# Designing a minibinder for the flagellar protein FliT

The target is FliT from an unclassified Paenibacillus, possibly a single domain of the protein.

Target sequence: MTATLSSLINELERNVTELLSVVDHANYEQIVELVDKKEEIVNNLLDYKEELSLDTKEKIKALMMHDSLVISRMQSLKDEATEWLLKRESIKEQRSAYNMNYTPDSFFFDKKN

Starting binder: PPSDEERLLAFEFALAFQDFIAEGLRKGKTPEEIEEELRRIADRTKRILAGISPDAERVFDLVFRVGIQKIRLISLL

The predicted pose of the binder on its target:
């Protein structure tokens, strides 16, 4: 294990920890900066794929569990926003007839549906 | 307001990518296969969004890059 691999793992941990500390209030520019740095770290780690010890892999797994927490928080925020939008759409639908037959939102998710 | 809609869109993309990755792994696809498939979808989607809303394209690209990073971390394990 080289000092460069060890420094990449330390950088990844700092990156994940910082994202978790600001996830609720970071603006887009802060999030973009953290994502750019993580991308660099992860791409550099690929060069060490054959050199990863079991202990290092366990560390990476632990750090990836923090991503799951972020996704869970994003799901909660999405559910809240979706509920609010559905209330708006429900009110609109009750007042206007079924005349809107086109909804392009499937366009963004078409490849999995 | 536009920021609420952009935030909702980002959450929708993030969840769609998460489900896409999980489904690919469940079907026995390698991380490399999943990345290639996701990249093709994203390239097409980004070109369309660039013509409609550059802000939506940037949100999509950010979320796509997070998904790729997750796939690449999985490939190390």
């Amino acid at each position: 294990m080289t000092a460069t691999l060890s420094s990449l793992i330390n950088e990844l941990e700092r990156n994940v920890t910082e994202l978790l500390s600001v996830v609720d209030h970071a603006n887009y520019e802060q999030i973009v900066e953290l994502v750019d740095k993580k991308e660099e770290i992860v791409n550099n780690l690929l060069d060490y794929k054959e050199e990863l010890s079991l202990d290092t892999k366990e560390k990476i797994k632990a750090l990836m569990m923090h991503d799951s927490l972020v996704i869970s928080r994003m799901q909660s925020l999405k559910d809240e926003a979706t509920e609010w939008l559905l209330k708006r759409e429900s009110i609109k639908e009750q007042r206007s007839a079924y005349n809107m037959n086109y909804t392009p939102d499937s366009f963004f998710f078409d490849k999995k549906n | 307001p536009p920021s609420d809609e952009e935030r909702l869109l980002a959450f929708e993309f993030a969840l769609a990518f998460q489900d896409f990755i999980a489904e690919g792994l469940r079907k026995g696809k390698t991380p490399e296969e999943i990345e290639e498939e996701l990249r093709r979808i994203a390239d097409r989607t980004k070109r369309i969004l660039a013509g409609i809303s550059p802000d939506a394209e940037r949100v999509f690209d950010l979320v796509f890059r997070v998904g790729i990073q997750k796939i690449r971390l999985i490939s190390l394990l």

All structures and binding effects described here are computed, and none has been measured.

## 1. What do D19K and L73I do to the starting binder?

Prediction: The model finds this variant less likely to bind, so the starting binder remains the parent, the best design so far. K19, in binder helix 2, forms a new salt bridge with target D105, while I73, in helix 4, keeps leucine's contacts with target V42 and M64. The binder also shifts. Isoleucine's branching near the backbone may suit the helix less well, but either substitution could be responsible.

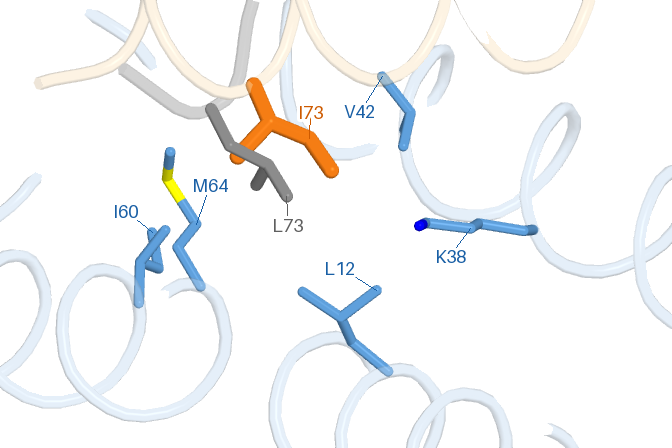
L73I near target V42, I60 and M64, with the old side chain in gray, the new one in orange and target residues in blue. In every panel, a dashed line is a polar contact in that particular model; the text follows the consensus of the predictions, so the two can differ.

## 2. What happens with L76W, at the end of helix 4?

Prediction: Binding becomes far less likely in the model, and the parent is kept. Leucine nestles among target L45, L46, K49 and L52. With tryptophan, the binder cannot be placed reliably, which suggests that the double ring is too bulky for this hydrophobic pocket.

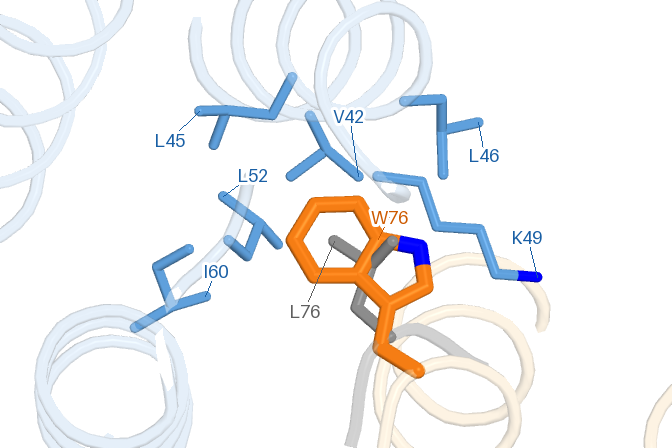
L76W with target L45, L46, K49 and L52.

## 3. How does A14I, in helix 2, fare?

Prediction: The modelled likelihood of binding hardly moves, so A14 stays. Alanine rests against target M74, whereas isoleucine only grazes target I71. The binder repositions and its E5 forms a salt bridge with target R88, with no net benefit.

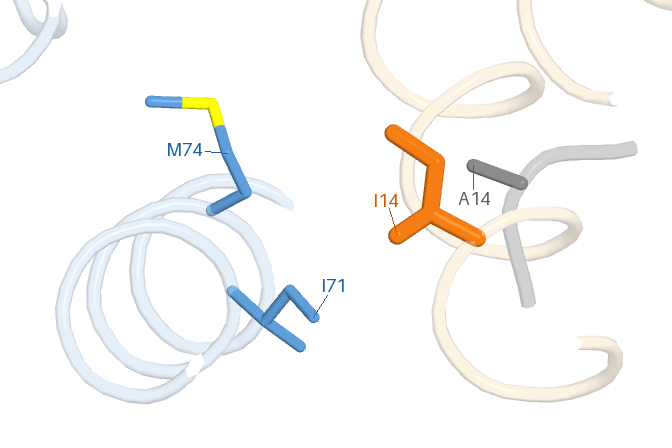
A14I beside target I71 and M74.

## 4. What comes of pairing P1L with Q69Y?

Prediction: By the model, the pair is about as likely to bind as the parent, and is not kept. The N-terminal leucine brushes target E29, where proline had no steady contact. In helix 4, Q69 hydrogen-bonds to the backbone of target V35 and lies against K38 and E39. Tyrosine loses that bond but covers all three residues and V42, perhaps an even trade.

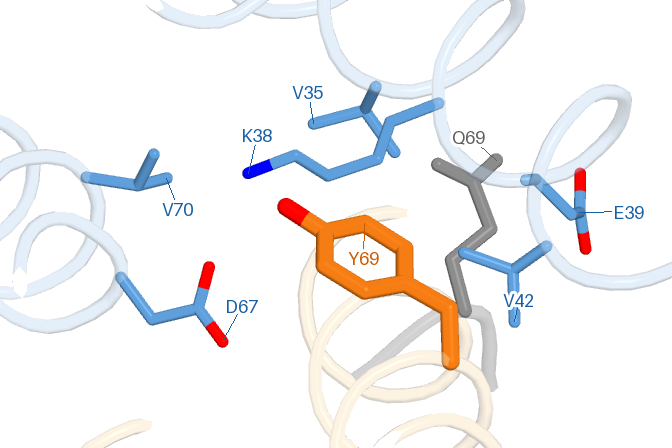
Q69Y among target V35, K38, E39 and V42.

## 5. What do A56L and V63M do in helix 4?

Prediction: This variant is more likely to bind, by the model, and becomes the parent. Neither position touches the target steadily before or after, although the binder moves and its A16 meets target F108. The larger side chains may change how the binder's own helices fit together, but the contacts do not explain the gain or assign it to either substitution.

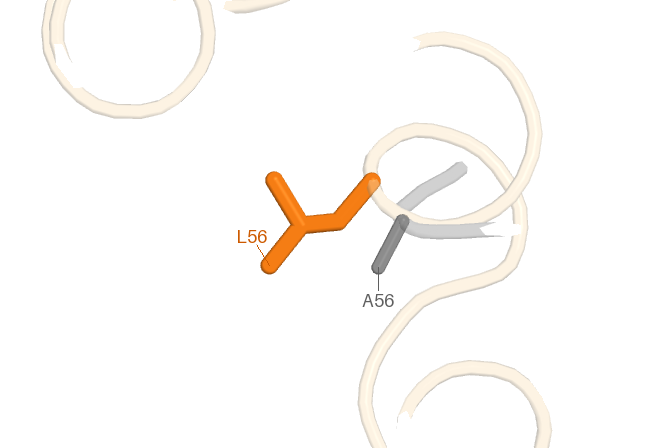
A56L, with no target residue close enough to be drawn.

## 6. What is the effect of R65L, in helix 4?

Prediction: The model makes binding far less likely, and R65 is retained. Arginine forms salt bridges with target D36 and E39, while leucine merely leans on E39. This acidic patch appears to need a positive partner, and a new salt bridge from binder R7 to target E29 does not compensate.

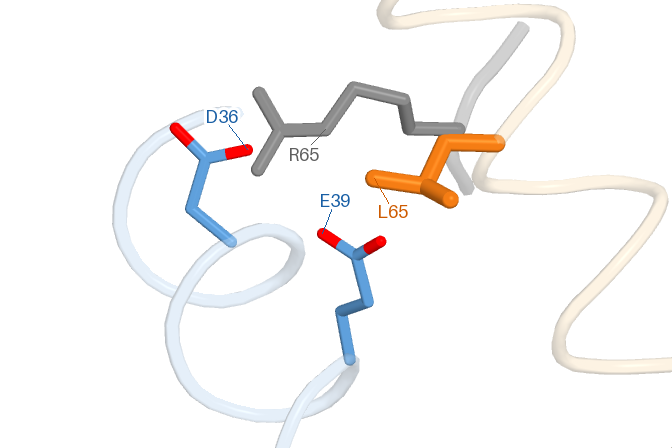
R65L facing target D36 and E39.

## 7. How does position 76 respond to L76Y?

Prediction: Tyrosine leaves the binder less likely to bind in the model, so leucine stays. The ring keeps contact with target L45, L46 and K49, and the residue adds a hydrogen bond to the backbone of V42, but it no longer reaches target L52. As with tryptophan, an aromatic ring seems to fit this pocket less well than leucine.

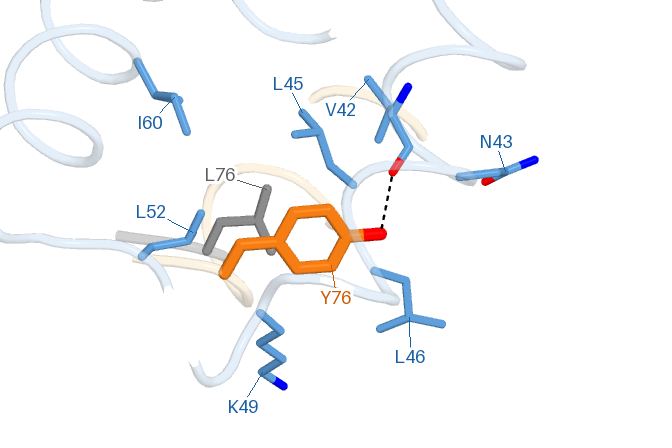
L76Y with target V42, L45, L46, K49 and L52.

## 8. What does L77Q do at the binder's C-terminus?

Prediction: The computed chance of binding falls, and the parent stands. Leucine lies against target I60 and the lysines K57 and K61, whose long stems offer nonpolar surface. Polar glutamine only skims these residues and M64, probably burying less of that surface.

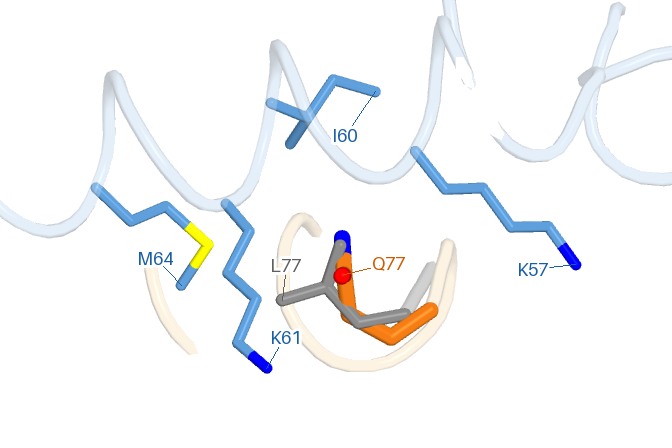
L77Q near target K57, I60, K61 and M64.

## 9. What follows from E12D, in the loop before helix 2?

Prediction: The model rates this variant more likely to bind, making it the new parent. E12 has no steady contact in the previous parent, but the shorter aspartate touches target Q75. The binder settles differently: its F11 backbone hydrogen-bonds to target K78, and its F13 and L56 close against the same lysine, while binder contacts with target Y28, M74 and L77 are lost at positions 2, 14 and 11. The gain may owe more to this rearrangement than to aspartate's own contact.

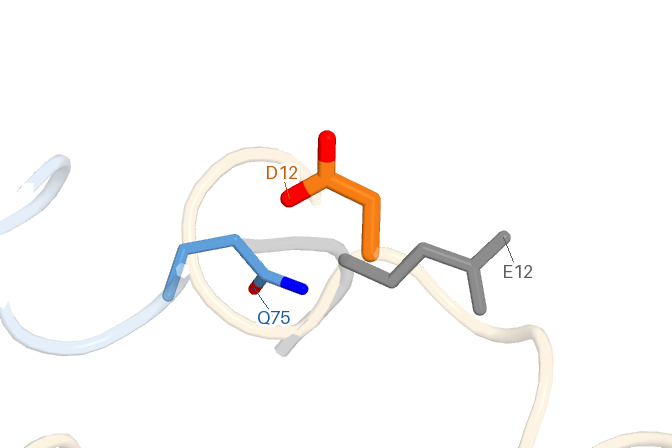
E12D beside target Q75, with the old binder laid onto the new pose.

## 10. What changes with R72K, in helix 4?

Prediction: Binding is about equally likely in the model, and R72 stays. Lysine preserves arginine's hydrogen bond to target N43 and its contact with L46, and also touches V42. Either long, positively charged side chain seems to serve.

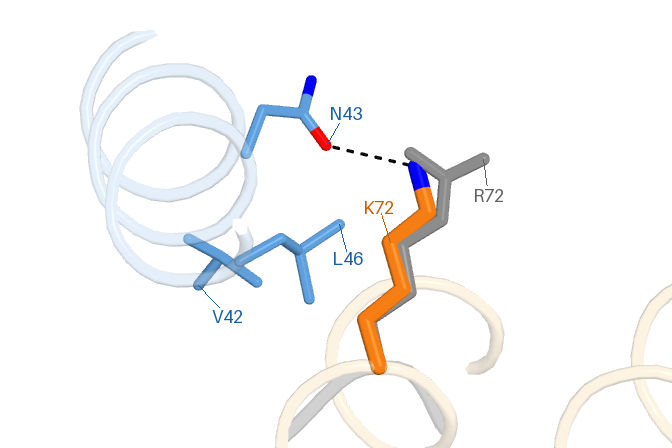
R72K with target V42, N43 and L46.

## 11. How do F11Y and V59A fare together?

Prediction: Together they make binding far less likely by the model, and both are dropped. Loop residue 11 exchanges its backbone hydrogen bond to target K78 for contact with M74. In helix 4, valine sits against target L77, K78 and F108, whereas the smaller alanine just reaches Y28. The binder moves, and its F13 and L56 leave K78. Lost hydrophobic packing is a plausible cause, though neither substitution is tested alone.

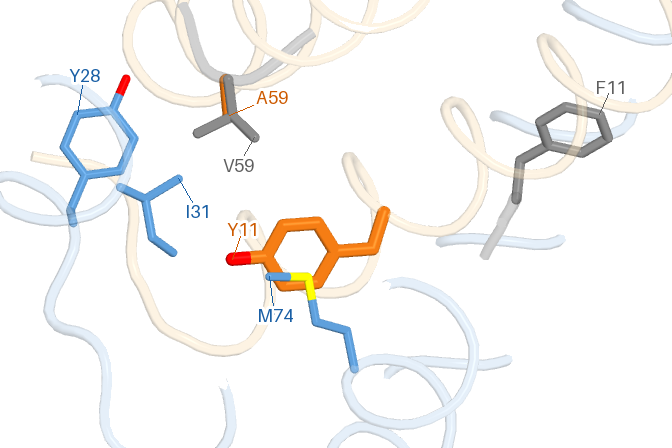
F11Y and V59A with target Y28, I31 and M74, the old binder laid onto the new pose.

## 12. What does A10W do in helix 1?

Prediction: The variant is less likely to bind, according to the model, and is set aside. Alanine lightly touches target K78, while tryptophan lies against Y28 and I31 in an altered pose. Binder F11, F13 and L56 all lose their hold on K78, so accommodating the large ring may cost more than it adds.

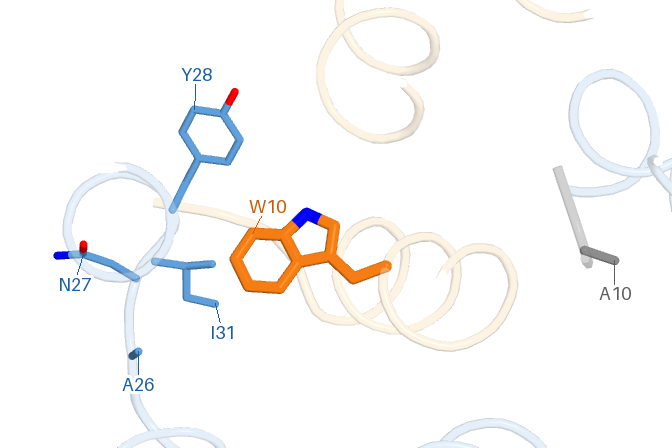
A10W near target Y28 and I31, with the old binder laid onto the new pose.

## 13. What is the result of L9V with D12G?

Prediction: The modelled chance of binding is essentially unchanged, and the parent is kept. In helix 1, L9 contacts target T82 and L85 and hydrogen-bonds through its backbone to K78. Valine loses all of this, and glycine in the loop loses the contact with target Q75. Binder S53 meets target L85 instead. The lost contacts appear dispensable or replaceable, including that of D12.

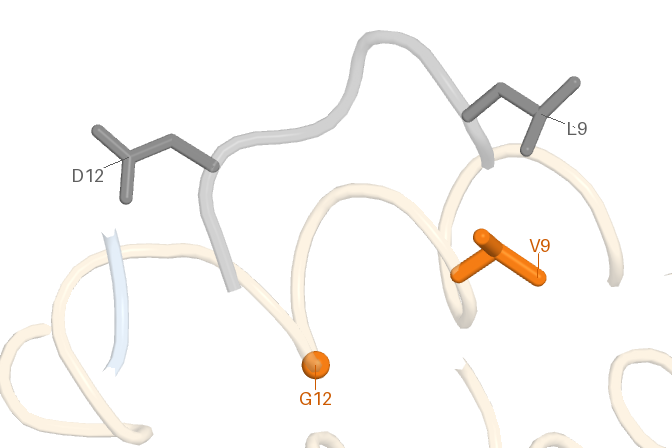
L9V and D12G, with the old binder laid onto the new pose and no target residue close enough to be drawn.

## 14. What happens when helix 4 receives R58M and L73V?

Prediction: In the model, this pair is far less likely to bind and is not carried forward. R58 lies against target Y28 and F109, but methionine finds no steady partner. Valine keeps target V42 and M64 yet falls short of I60, which leucine reaches. The binder also shifts, pulling F11, F13 and L56 away from target K78. Both substitutions may contribute.

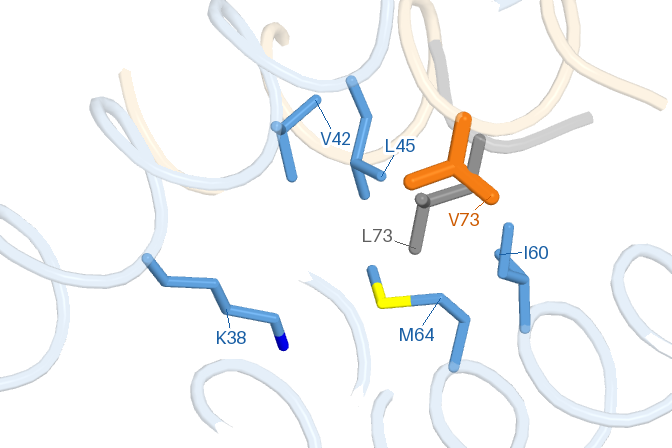
L73V with target V42, I60 and M64.

## 15. What does V66Y do in the middle of helix 4?

Prediction: Tyrosine makes the design more likely to bind, by the model, and joins the parent. Valine touches target V35 and M74. Tyrosine gives up V35 but spreads across K38, D67, V70, I71 and M74, hydrogen-bonding to K38 and D67. It probably suits this mixed surface because the ring covers nonpolar side chains while the hydroxyl engages charged ones.

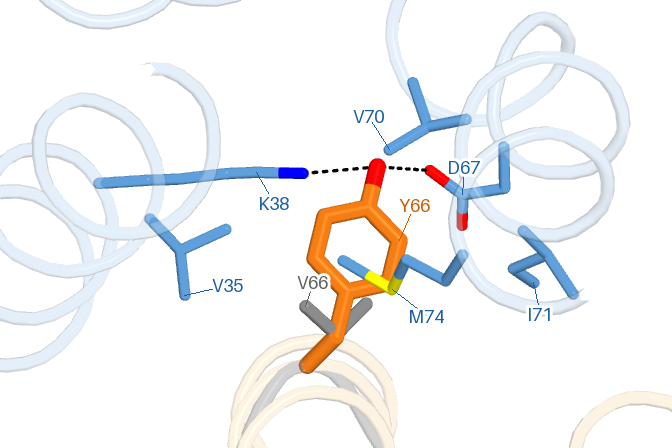
V66Y among target K38, D67, V70, I71 and M74.

## 16. How does helix 4 respond to R58D?

Prediction: The model judges binding far less likely, so R58 remains. Arginine lies against target Y28 and hydrogen-bonds to S106, while aspartate keeps only a faint contact with Y28. The binder is displaced, and its L9 leaves target K78, T82 and L85. With methionine also losing contact here, the site seems to want both length and a positively charged, hydrogen-bonding tip.

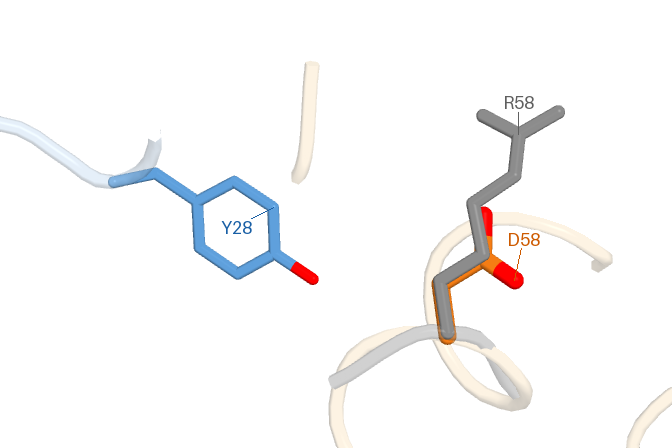
R58D beside target Y28, with the old binder laid onto the new pose.

## 17. What comes of combining A10M with L77Q?

Prediction: The combination is about as likely to bind as the parent in the model, and is not adopted. Position 10 moves from a light touch on target K78 to contact with Y28 and I31. The terminal glutamine keeps target K61 but loses K57 and I60. As the binder shifts, its R7 hydrogen-bonds to the backbone of target V23 and D24, which may offset the cost L77Q shows in trial 8.

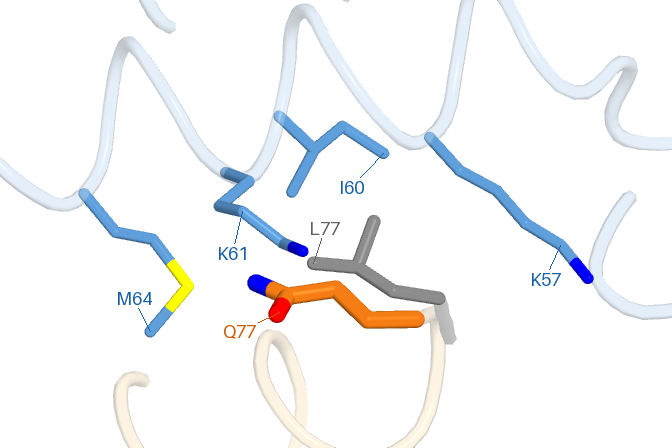
L77Q with target K57, I60, K61 and M64.

## 18. What does A10M do alone?

Prediction: The model sees no real change in the likelihood of binding, and A10 stays. This time methionine contacts target L86 and N99, in place of alanine's slight contact with K78. Its differing partners suggest that it has no well-defined pocket, though this flexible side chain is tolerated better than tryptophan.

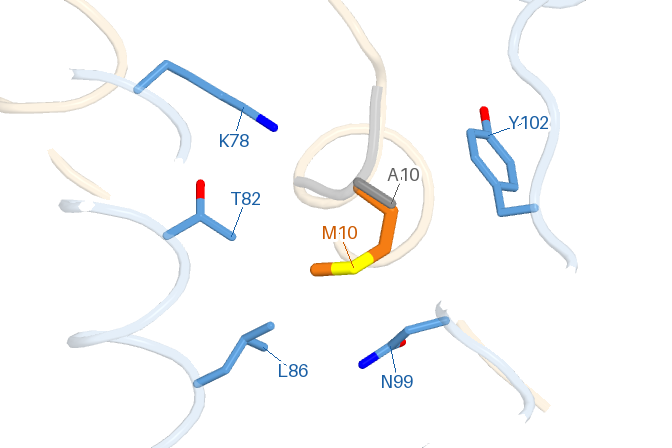
A10M near target K78, L86 and N99, with the old binder laid onto the new pose.

## 19. How do I52F and L73V fare together?

Prediction: Binding is less likely by the model, and the parent is retained. In helix 3, phenylalanine makes fuller contact with target L85 than isoleucine does. Valine at 73 again loses target I60, and the backbone of binder F13 loses a hydrogen bond to target Q75. Every variant replacing L73 does worse, which points to a preference for leucine, although each carries a second substitution.

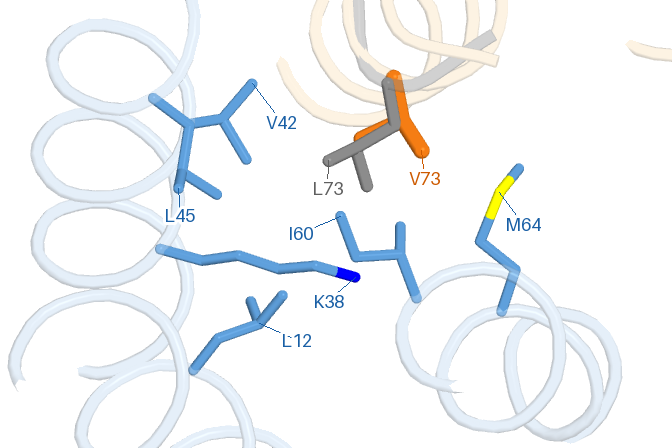
L73V with target V42, I60 and M64.

## What does FliT want from a binder?

The best design comes from trial 15 and carries E12D, A56L, V63M and V66Y. By the model, it is far more likely to bind than the starting binder, and its interface is predicted with confidence.

Final binder: PPSDEERLLAFDFALAFQDFIAEGLRKGKTPEEIEEELRRIADRTKRILAGISPDLERVFDLMFRYGIQKIRLISLL

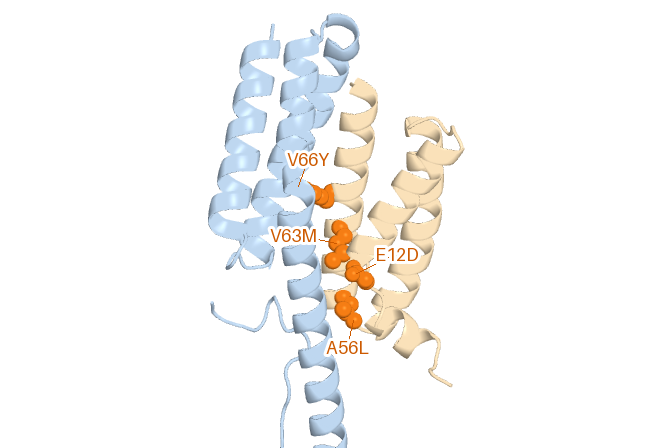
The final complex, with the target in pale blue, the binder in pale orange and side chains that differ from the start as orange spheres.

The predictions favor an interface carried mainly by binder helix 4. Position 66 suits a tyrosine that covers target V70, I71 and M74 while bonding to K38 and D67. Arginine is favored at 65, opposite target D36 and E39, and at 58, beside target Y28 and S106. Position 72 accepts arginine or lysine for bonding to target N43.

Aliphatic side chains complete this face. Leucine is favored at 76, in the pocket of target L45, L46 and L52, and less firmly at 73 and 77, near target I60. Binder L56, V59, L62 and M63 cover the surface from target Y28 to A81, though their separate contributions are untested. The loop around position 12 seems to matter for how it seats the binder against target K78.

The predictions weigh against aromatic rings at 76, tryptophan at 10, removing the positive charge at 58 or 65, and probably shrinking 59 or 73. New contacts alone do not make a design better, especially when they displace existing ones.